Researcher: The target is ribosomal RNA large subunit methyltransferase H from Lentisphaerota.

Target sequence: MLIKLVLVGRLKDRAMQARCDEFAKWLSPYAKLEVVELPDSTVAKEGLAILKSLGRERNAAVVVLSEEGREFTSVQFAEKLGSYDRKIVFVIGGPYGLAPEVKQRADLLWSLSKLTFTHELARLLLFEQLFRATNILHGGSYHNP

Starting minibinder: GYYNDAGVADDARIRVYVYAYSDEEPEPTRATAYMLHGDLDAFIDEYLNDEDFDEVDVRWYLL

The predicted pose of the binder on its target:
């Protein structure tokens, strides 16, 4: 499984960063993972940088995290993730959101919840959900419904 | 750390850090990747062949 994350900015919270790193390490036996952190800027410049990074991926499924996106249960998300026969690129914008052009490029808009999260918490949740989904797909016990 | 790759197995798990610099941006693009050691050269080549980057610094560590 090939996964790329395109994220805007760095996590400022060292504890959250350490947890993200831990999930990435646990994910790594099941997927080739690349985590790209683009510089913070205006929403428009961030959008151009995201689209440029996506343009390097000629045959990837693009999943954009957005509050207006489709929601899944953990099992439904695992099934969706396992259904892709190509590289999957996840996008999380900065604190001021995403340019409309980035959302338009998405093959899937995905909402983690109807609740609003900070972009830093959304990043941490993405890492956990990727690990949980791959754990489900490989018959692991991390997901305990 | 910085390892001499002599004797490192192709199936060894590694973490890779990339700092990719462009004349257009004061801050680098940062990447962290997880792969097998045998995949490292192809991964680095993707960044080195990217026309948008003028300089690429790479470090890697055993997991």
């Amino acid at each position: 499984m090939l996964i790329k994350l395109v994220l805007v900015g760095r996590l400022k919270d060292r504890a959250m960063q350490a947890r993200c790193d831990e999930f990435a390490k646990w994910l790594s036996p099941y997927a080739k993972l690349e985590v790209v952190e683009l510089p913070d800027s205006t929403v428009a410049k961030e959008g151009l940088a995201i689209l440029k990074s996506l343009g390097r991926e000629r045959n990837a499924a693009v999943v954009v995290l957005s509050e207006e996106g489709r929601e899944f249960t953990s099992v439904q998300f695992a099934e969706k993730l396992g259904s892709y026969d190509r590289k999957i690129v996840f996008v999380i914008g900065g604190p001021y959101g995403l340019a409309p052009e980035v959302k338009q490029r998405a093959d899937l808009l995905w909402s983690l919840s109807k609740l609003t999260f900070t972009h830093e918490l959304a990043r941490l949740l993405l890492f956990e959900q990727l690990f949980r989904a791959t754990n489900i797909l490989h018959g692991g016990s991390y997901h305990n419904p | 750390g910085y390892y001499n790759d002599a004797g490192v197995a192709d199936d060894a798990r590694i973490r890779v850090y990339v700092y990719a610099y462009s004349d257009e941006e004061p801050e680098p693009t940062r990447a962290t990747a997880y792969m097998l050691h045998g995949d490292l050269d192809a991964f680095i080549d993707e960044y080195l062949n990217d026309e948008d980057f003028d300089e690429v610094d790479v470090r890697w560590y055993l997991l």

Modeller: All structures and binding effects here are computed, and none has been tested experimentally.

Researcher: The first mutation is Y47R. In the binder's first helix, Y47 hydrogen-bonds to target E34. How does arginine compare?

Modeller: It is predicted to impair binding, so the start remains the running best. R47 forms a salt bridge with target E34, and binder R30 gains one with target E37. However, binder A31 loses its packing against target V36, as do binder A33 and F43 against E34. The charge pairs apparently cannot replace the fit an aromatic ring supports.

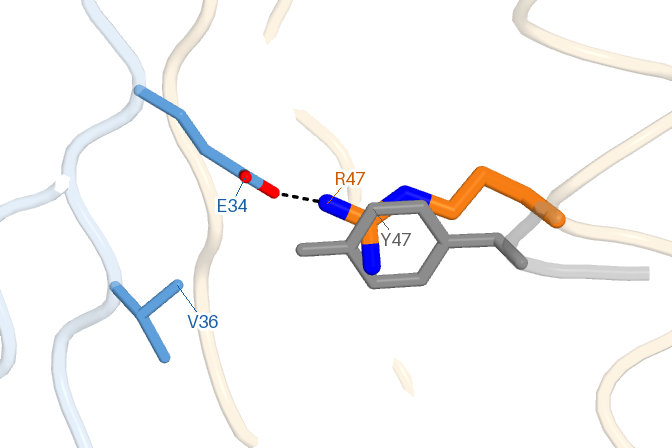
Y47R near target E34 and V36, with the old side chain gray, the new one orange and target residues blue. Throughout, dashed lines are the polar contacts of just the one model drawn; the discussion ignores those that don't recur across predictions.

Researcher: What about T32K with F53D? Binder T32, in the second strand, shares a backbone hydrogen bond with target V35, while loop residue F53 rests against target R56.

Modeller: The calculation strongly disfavors the pair, and it is dropped. No reliable binding arrangement emerges, so there are no new contacts to interpret, and neither mutation can be blamed alone.

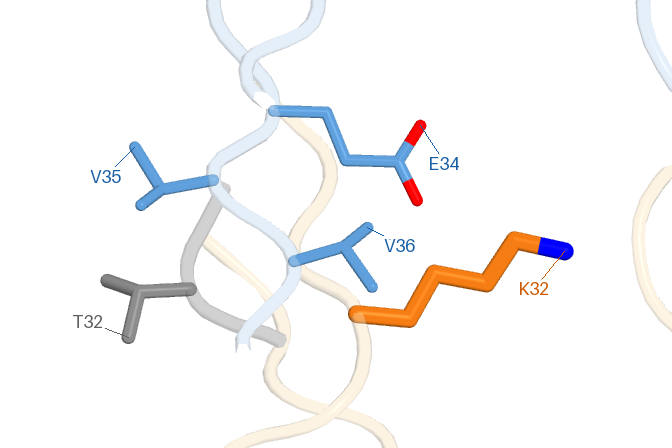
T32K with target E34, V35 and V36, the variant superimposed on the earlier design's pose.

Researcher: And Y34W with F43Y? Binder Y34, in the second strand, touches target A24, S28 and L33 and pairs with L33's backbone. Helix residue F43 lies against target E34.

Modeller: Predicted binding is essentially unchanged, and neither is kept. W34 preserves tyrosine's contacts, and Y43 adds a hydrogen bond to target E34. Binder R15 also gains a salt bridge to target D21, and binder T32 packs against target V35, without evident benefit.

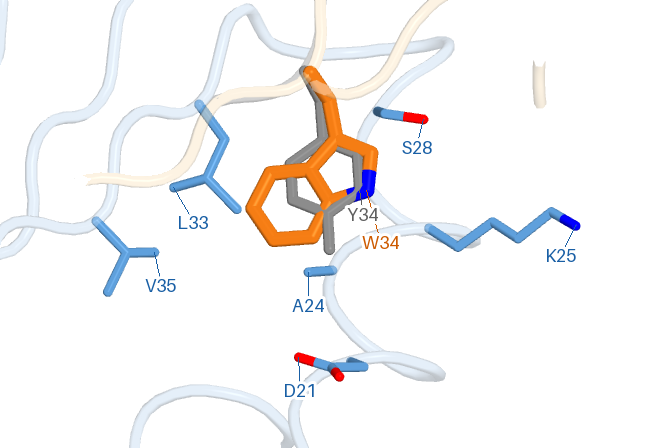
Y34W among target D21, A24, K25, S28, L33 and V35.

Researcher: Suppose F43Y comes with T29V. Binder F43 contacts target E34, while T29, in the second strand, only grazes target V36 through P39.

Modeller: This is predicted to improve binding, and both mutations enter the running best. V29 packs against target L38, and Y43 both touches and hydrogen-bonds to target E34. Binder R13 loses its packing and backbone bond to target S28, and binder A31 loosens from target V36. Valine plausibly suits the nonpolar leucine better than threonine does, but neither mutation is tested alone.

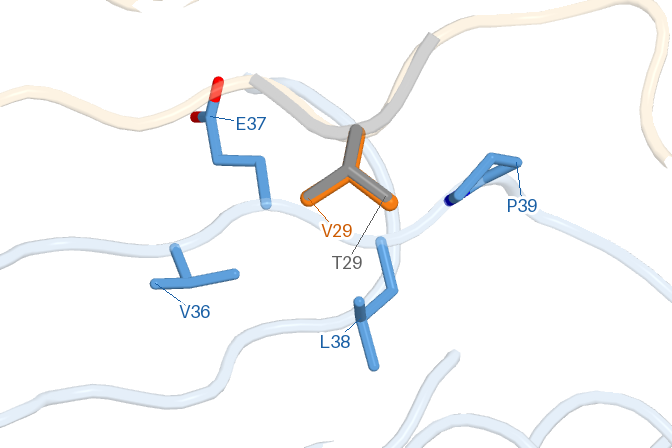
T29V beside target V36, E37, L38 and P39.

Researcher: What does N4Y do, in a binder loop without stable target contact?

Modeller: It scores about level with the running best and is not adopted. The tyrosine finds no lasting partner either.

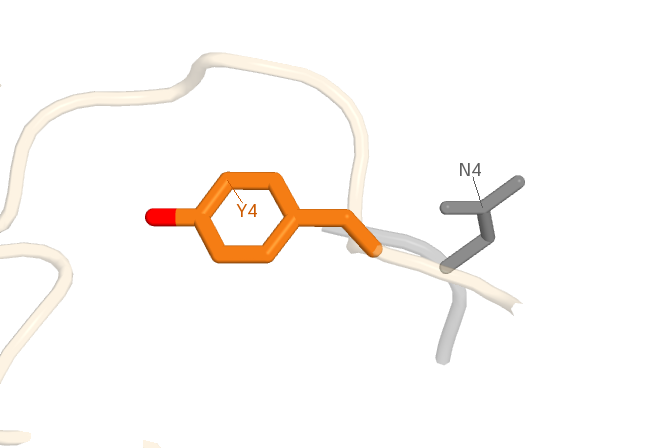
N4Y, with the old binder overlaid on the new pose and no target residue close enough to draw.

Researcher: How about Y47W, replacing the binder tyrosine that hydrogen-bonds to target E34?

Modeller: The calculation has no real preference, so Y47 stays. W47 only brushes E34. Binder R13 switches its hydrogen bond from target S28's side chain to its backbone, and binder E24 gains a salt bridge with target K52. The tyrosine's bond seems dispensable when an aromatic ring remains, at least with Y43 present.

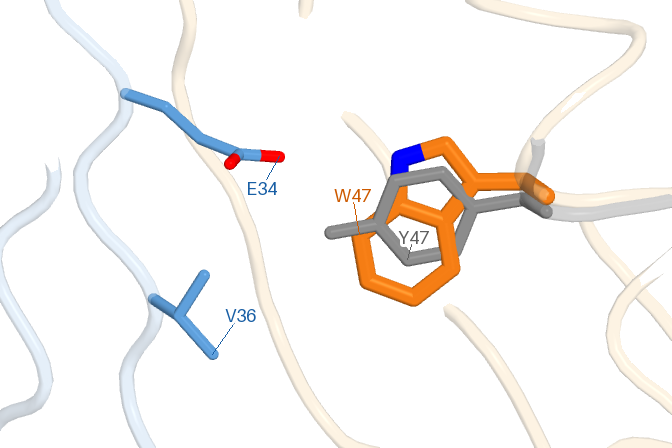
Y47W near target E34 and V36.

Researcher: Next is R13P with L40V. In the binder's first strand, R13 hydrogen-bonds to target S28 and touches target P29. Helix residue L40 has no persistent target contact.

Modeller: Predicted binding is reduced, and both are discarded. P13 touches target K25, while V40 stays off the interface. Despite new salt bridges elsewhere, binder E27, V29 and R30 lose their packing against target P39, L38 and R10, respectively. Proline lacks a backbone hydrogen-bond donor and may distort the strand, though L40V could also contribute.

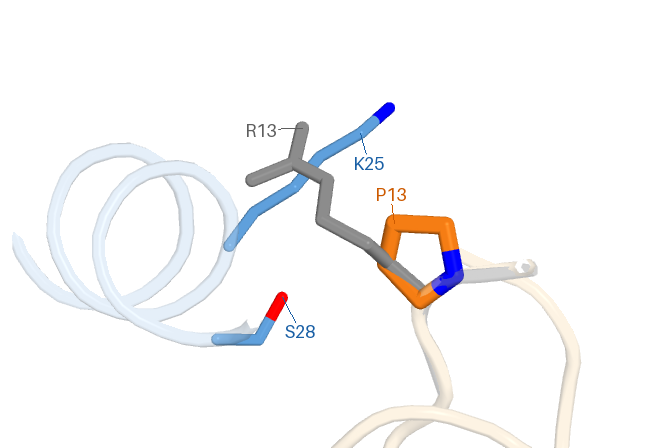
R13P with target K25 and S28, the old binder overlaid on the new pose.

Researcher: What of E27S with Y34F? Binder loop residue E27 rests on target P39, and Y34 sits against target A24, S28 and L33.

Modeller: The design scores below the running best and is set aside. S27 still touches P39. F34 keeps the backbone bond but packs against target A24, K25 and S28. Losing glutamate's charge or tyrosine's hydroxyl might matter, but these similar contacts don't explain the result.

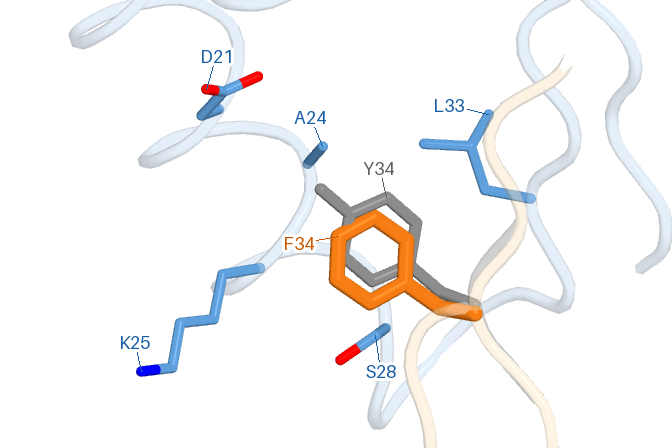
Y34F among target D21, A24, K25, S28 and L33.

Researcher: And A31L with D50P? Binder strand residue A31 lightly touches target E34, V35 and V36, while loop residue D50 forms a salt bridge with target R56.

Modeller: Predicted binding falls sharply, so neither is retained. L31 packs against target V36, but P50 has no stable contact. The lost charge pair, a stiffened loop or crowding by leucine could each be responsible.

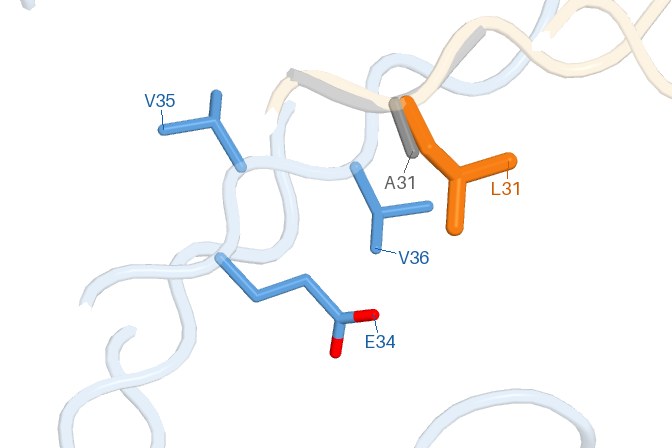
A31L beside target E34, V35 and V36.

Researcher: Does A9P matter? That binder loop alanine has no regular target partner.

Modeller: Predicted binding is about the same, and A9 remains. Proline also stays off the target, although binder R13 gains a hydrogen bond to target S28's backbone. This loop seems to tolerate the restraint.

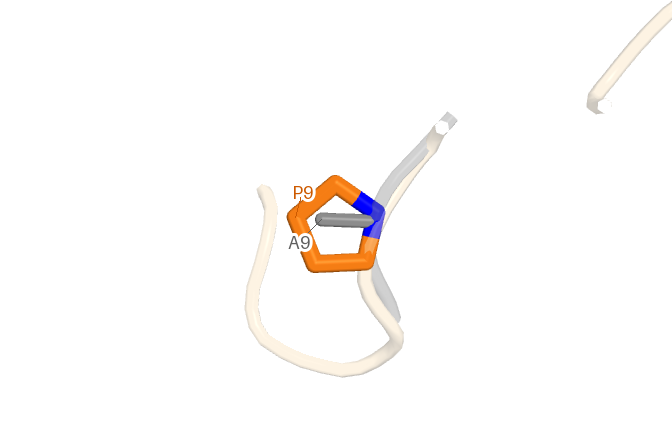
A9P, with no target residue near enough to show.

Researcher: What happens with Y34A and D50H? Binder Y34 contacts target A24, S28 and L33, and D50 pairs with target R56.

Modeller: They are heavily disfavored by the calculation and are not kept. The binder adopts a different pose, with neither new residue holding a target contact. Removing an aromatic anchor and a salt bridge together probably undermines the original arrangement, though their shares cannot be separated.

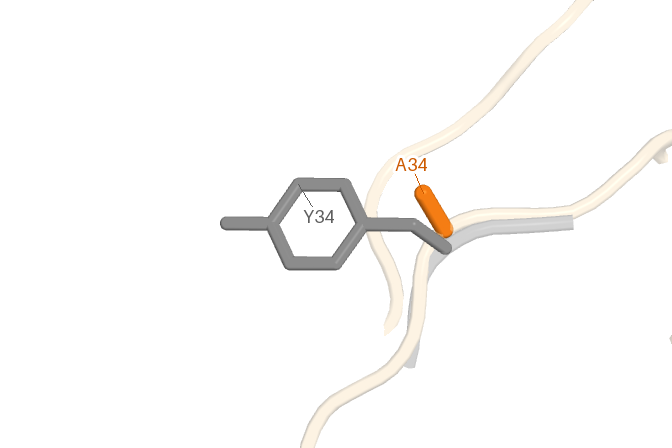
Y34A, with the old binder superimposed on the new pose and no target residue within drawing range.

Researcher: Consider A33L with F53Q. Binder strand residue A33 lies against target E34, and F53 against target R56.

Modeller: This scores far below the running best, which stands. L33 still touches E34, but Q53 loses hold of the target. Binder Y43 also leaves target E34, and binder Y34 leaves target S28, despite new salt bridges elsewhere. Leucine may crowd its neighbors, while glutamine lacks the aromatic face that can lie against arginine.

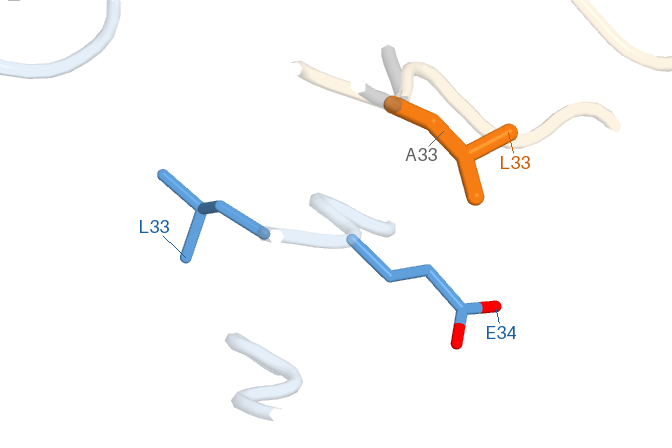
Binder A33L beside target L33 and E34.

Researcher: What if Y47W comes with D57E? Binder Y47 bonds to target E34, while D57, in the third strand, has no consistent target contact.

Modeller: Predicted binding is effectively unchanged, and neither is carried forward. W47 again just grazes E34, and E57 finds no partner. Binder D39 loses its salt bridge with target K32, suggesting that this pair is not essential.

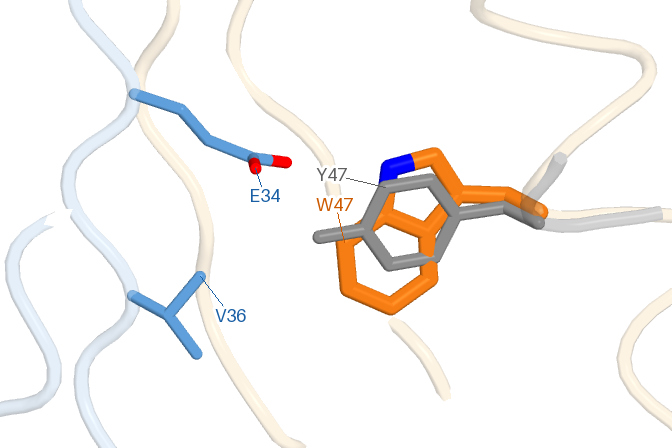
Y47W alongside target E34 and V36.

Researcher: E27K reverses a charge where the binder's loop touches target P39. What follows?

Modeller: The design is neither favored nor disfavored, so E27 stays. K27 keeps the P39 contact and adds a salt bridge with target D40. Competition from water may leave that pair with little net value.

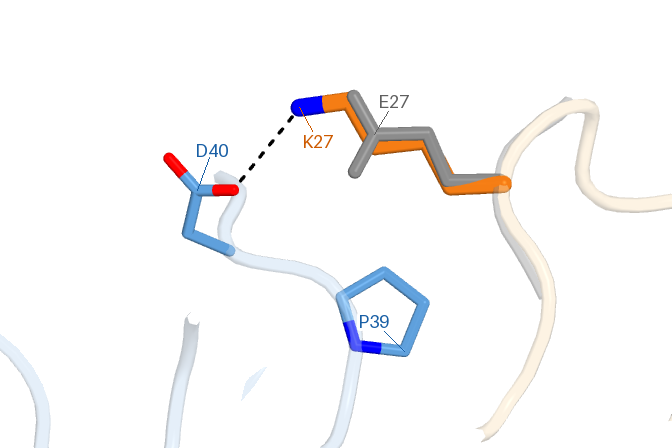
E27K next to target P39 and D40.

Researcher: And L48E, at a binder helix position without sustained target contact?

Modeller: It scores on a par with the running best and is left out. Glutamate doesn't engage the target either, which probably explains the indifference.

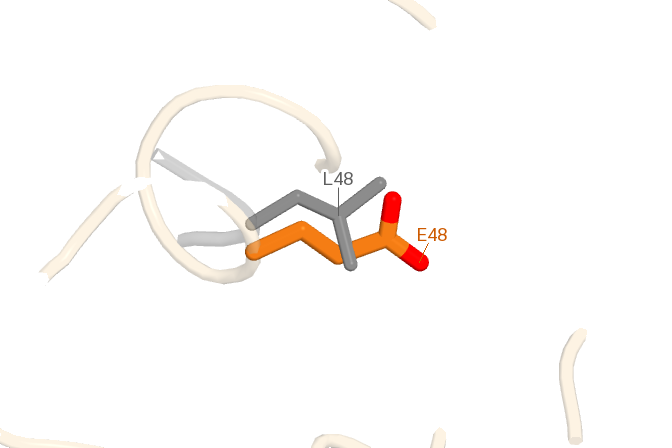
L48E, with no target residue close enough to appear.

Researcher: How does A33V fare with F53D? Binder A33 touches target E34, and F53 leans on target R56.

Modeller: The pair is predicted to impair binding greatly and is rejected. The pose shifts, V33 only skims target L33 and E34, and D53 has no stable contact. Binder Y34 loses its backbone bond to target L33. Aspartate's charge apparently doesn't substitute for the ring beside arginine, although branched valine may also disturb the strand pairing.

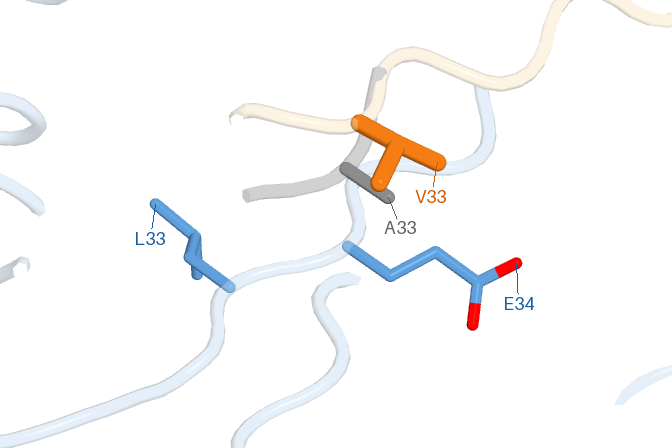
A33V near target L33 and E34.

Researcher: What about M35Y? This methionine, in the binder's second strand, makes no lasting target contact.

Modeller: Predicted binding is improved, and M35Y joins the running best. Y35 packs against target K32 and L33, and neighboring binder L36 now touches K32 too. This single mutation earns the credit, probably because the broad ring lies along lysine's hydrocarbon stem and extends the packed surface.

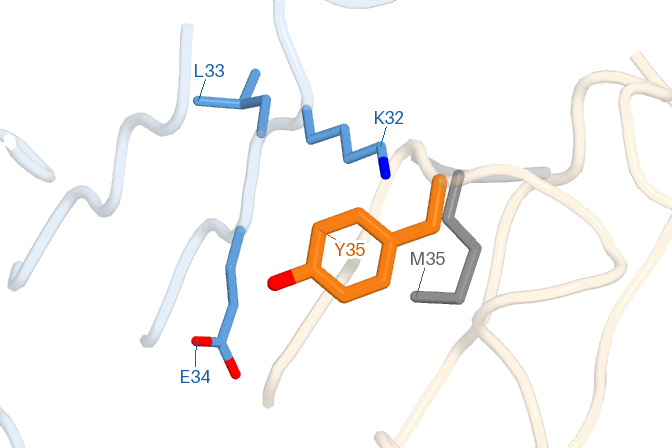
M35Y beside target K32, L33 and E34.

Researcher: And N4Y with I44A? Neither the binder's loop asparagine nor its helix isoleucine steadily contacts the target.

Modeller: The calculation finds little difference, so neither is adopted. Both replacements remain off the interface, consistent with that result.

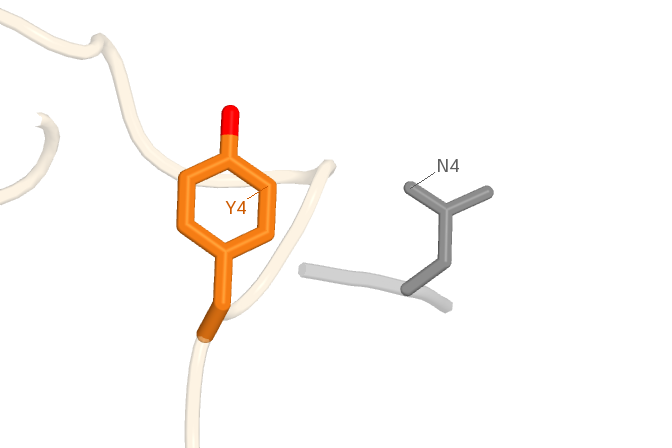
N4Y, with the old binder placed on the new pose and no target residue near enough to draw.

Researcher: Which design is best overall?

Modeller: The one carrying T29V, M35Y and F43Y. It scores far above the start, and its interface is confidently predicted.

Final sequence: GYYNDAGVADDARIRVYVYAYSDEEPEPVRATAYYLHGDLDAYIDEYLNDEDFDEVDVRWYLL

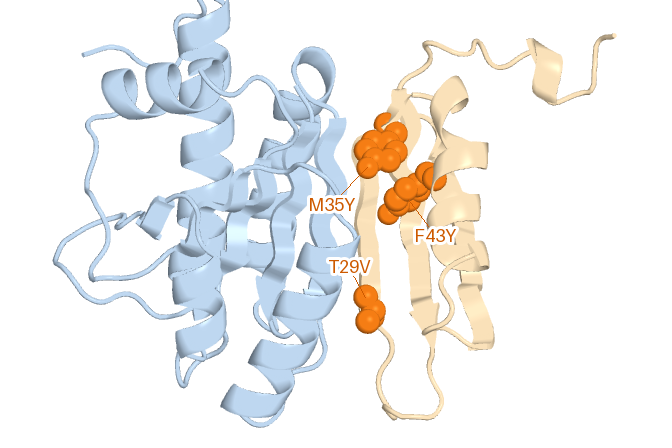
The whole final complex, with the target pale blue, the binder pale orange and side chains that differ from the start as orange spheres.

Researcher: What does this target want from a binder?

Modeller: The predictions favor a strand paired with the target's own, through backbone bonds from binder R30, T32 and Y34 to target E37, V35 and L33. Along it, they favor nonpolar V29 against target L38, aromatic Y35 against target K32 and L33, and a large aromatic at binder position 34, tyrosine or apparently tryptophan, against target A24 and S28.

In the binder's helix, the favored design has Y43 bonding to target E34 and an aromatic at position 47, where arginine is disfavored. In the following loop, D50 and D52 pair with target R56, D52 also reaches target K52, and F53 packs against R56.

Every design replacing binder D50 or F53, or enlarging A31 or A33, scores far lower, though each carries two mutations. With the same caveat, the predictions discourage proline at binder position 13, lysine at 32, and alanine or phenylalanine at 34. Extra salt bridges and changes away from the interface show no benefit in themselves. The predictions favor adding close packing toward the ends of the paired strand while keeping its central alanines small.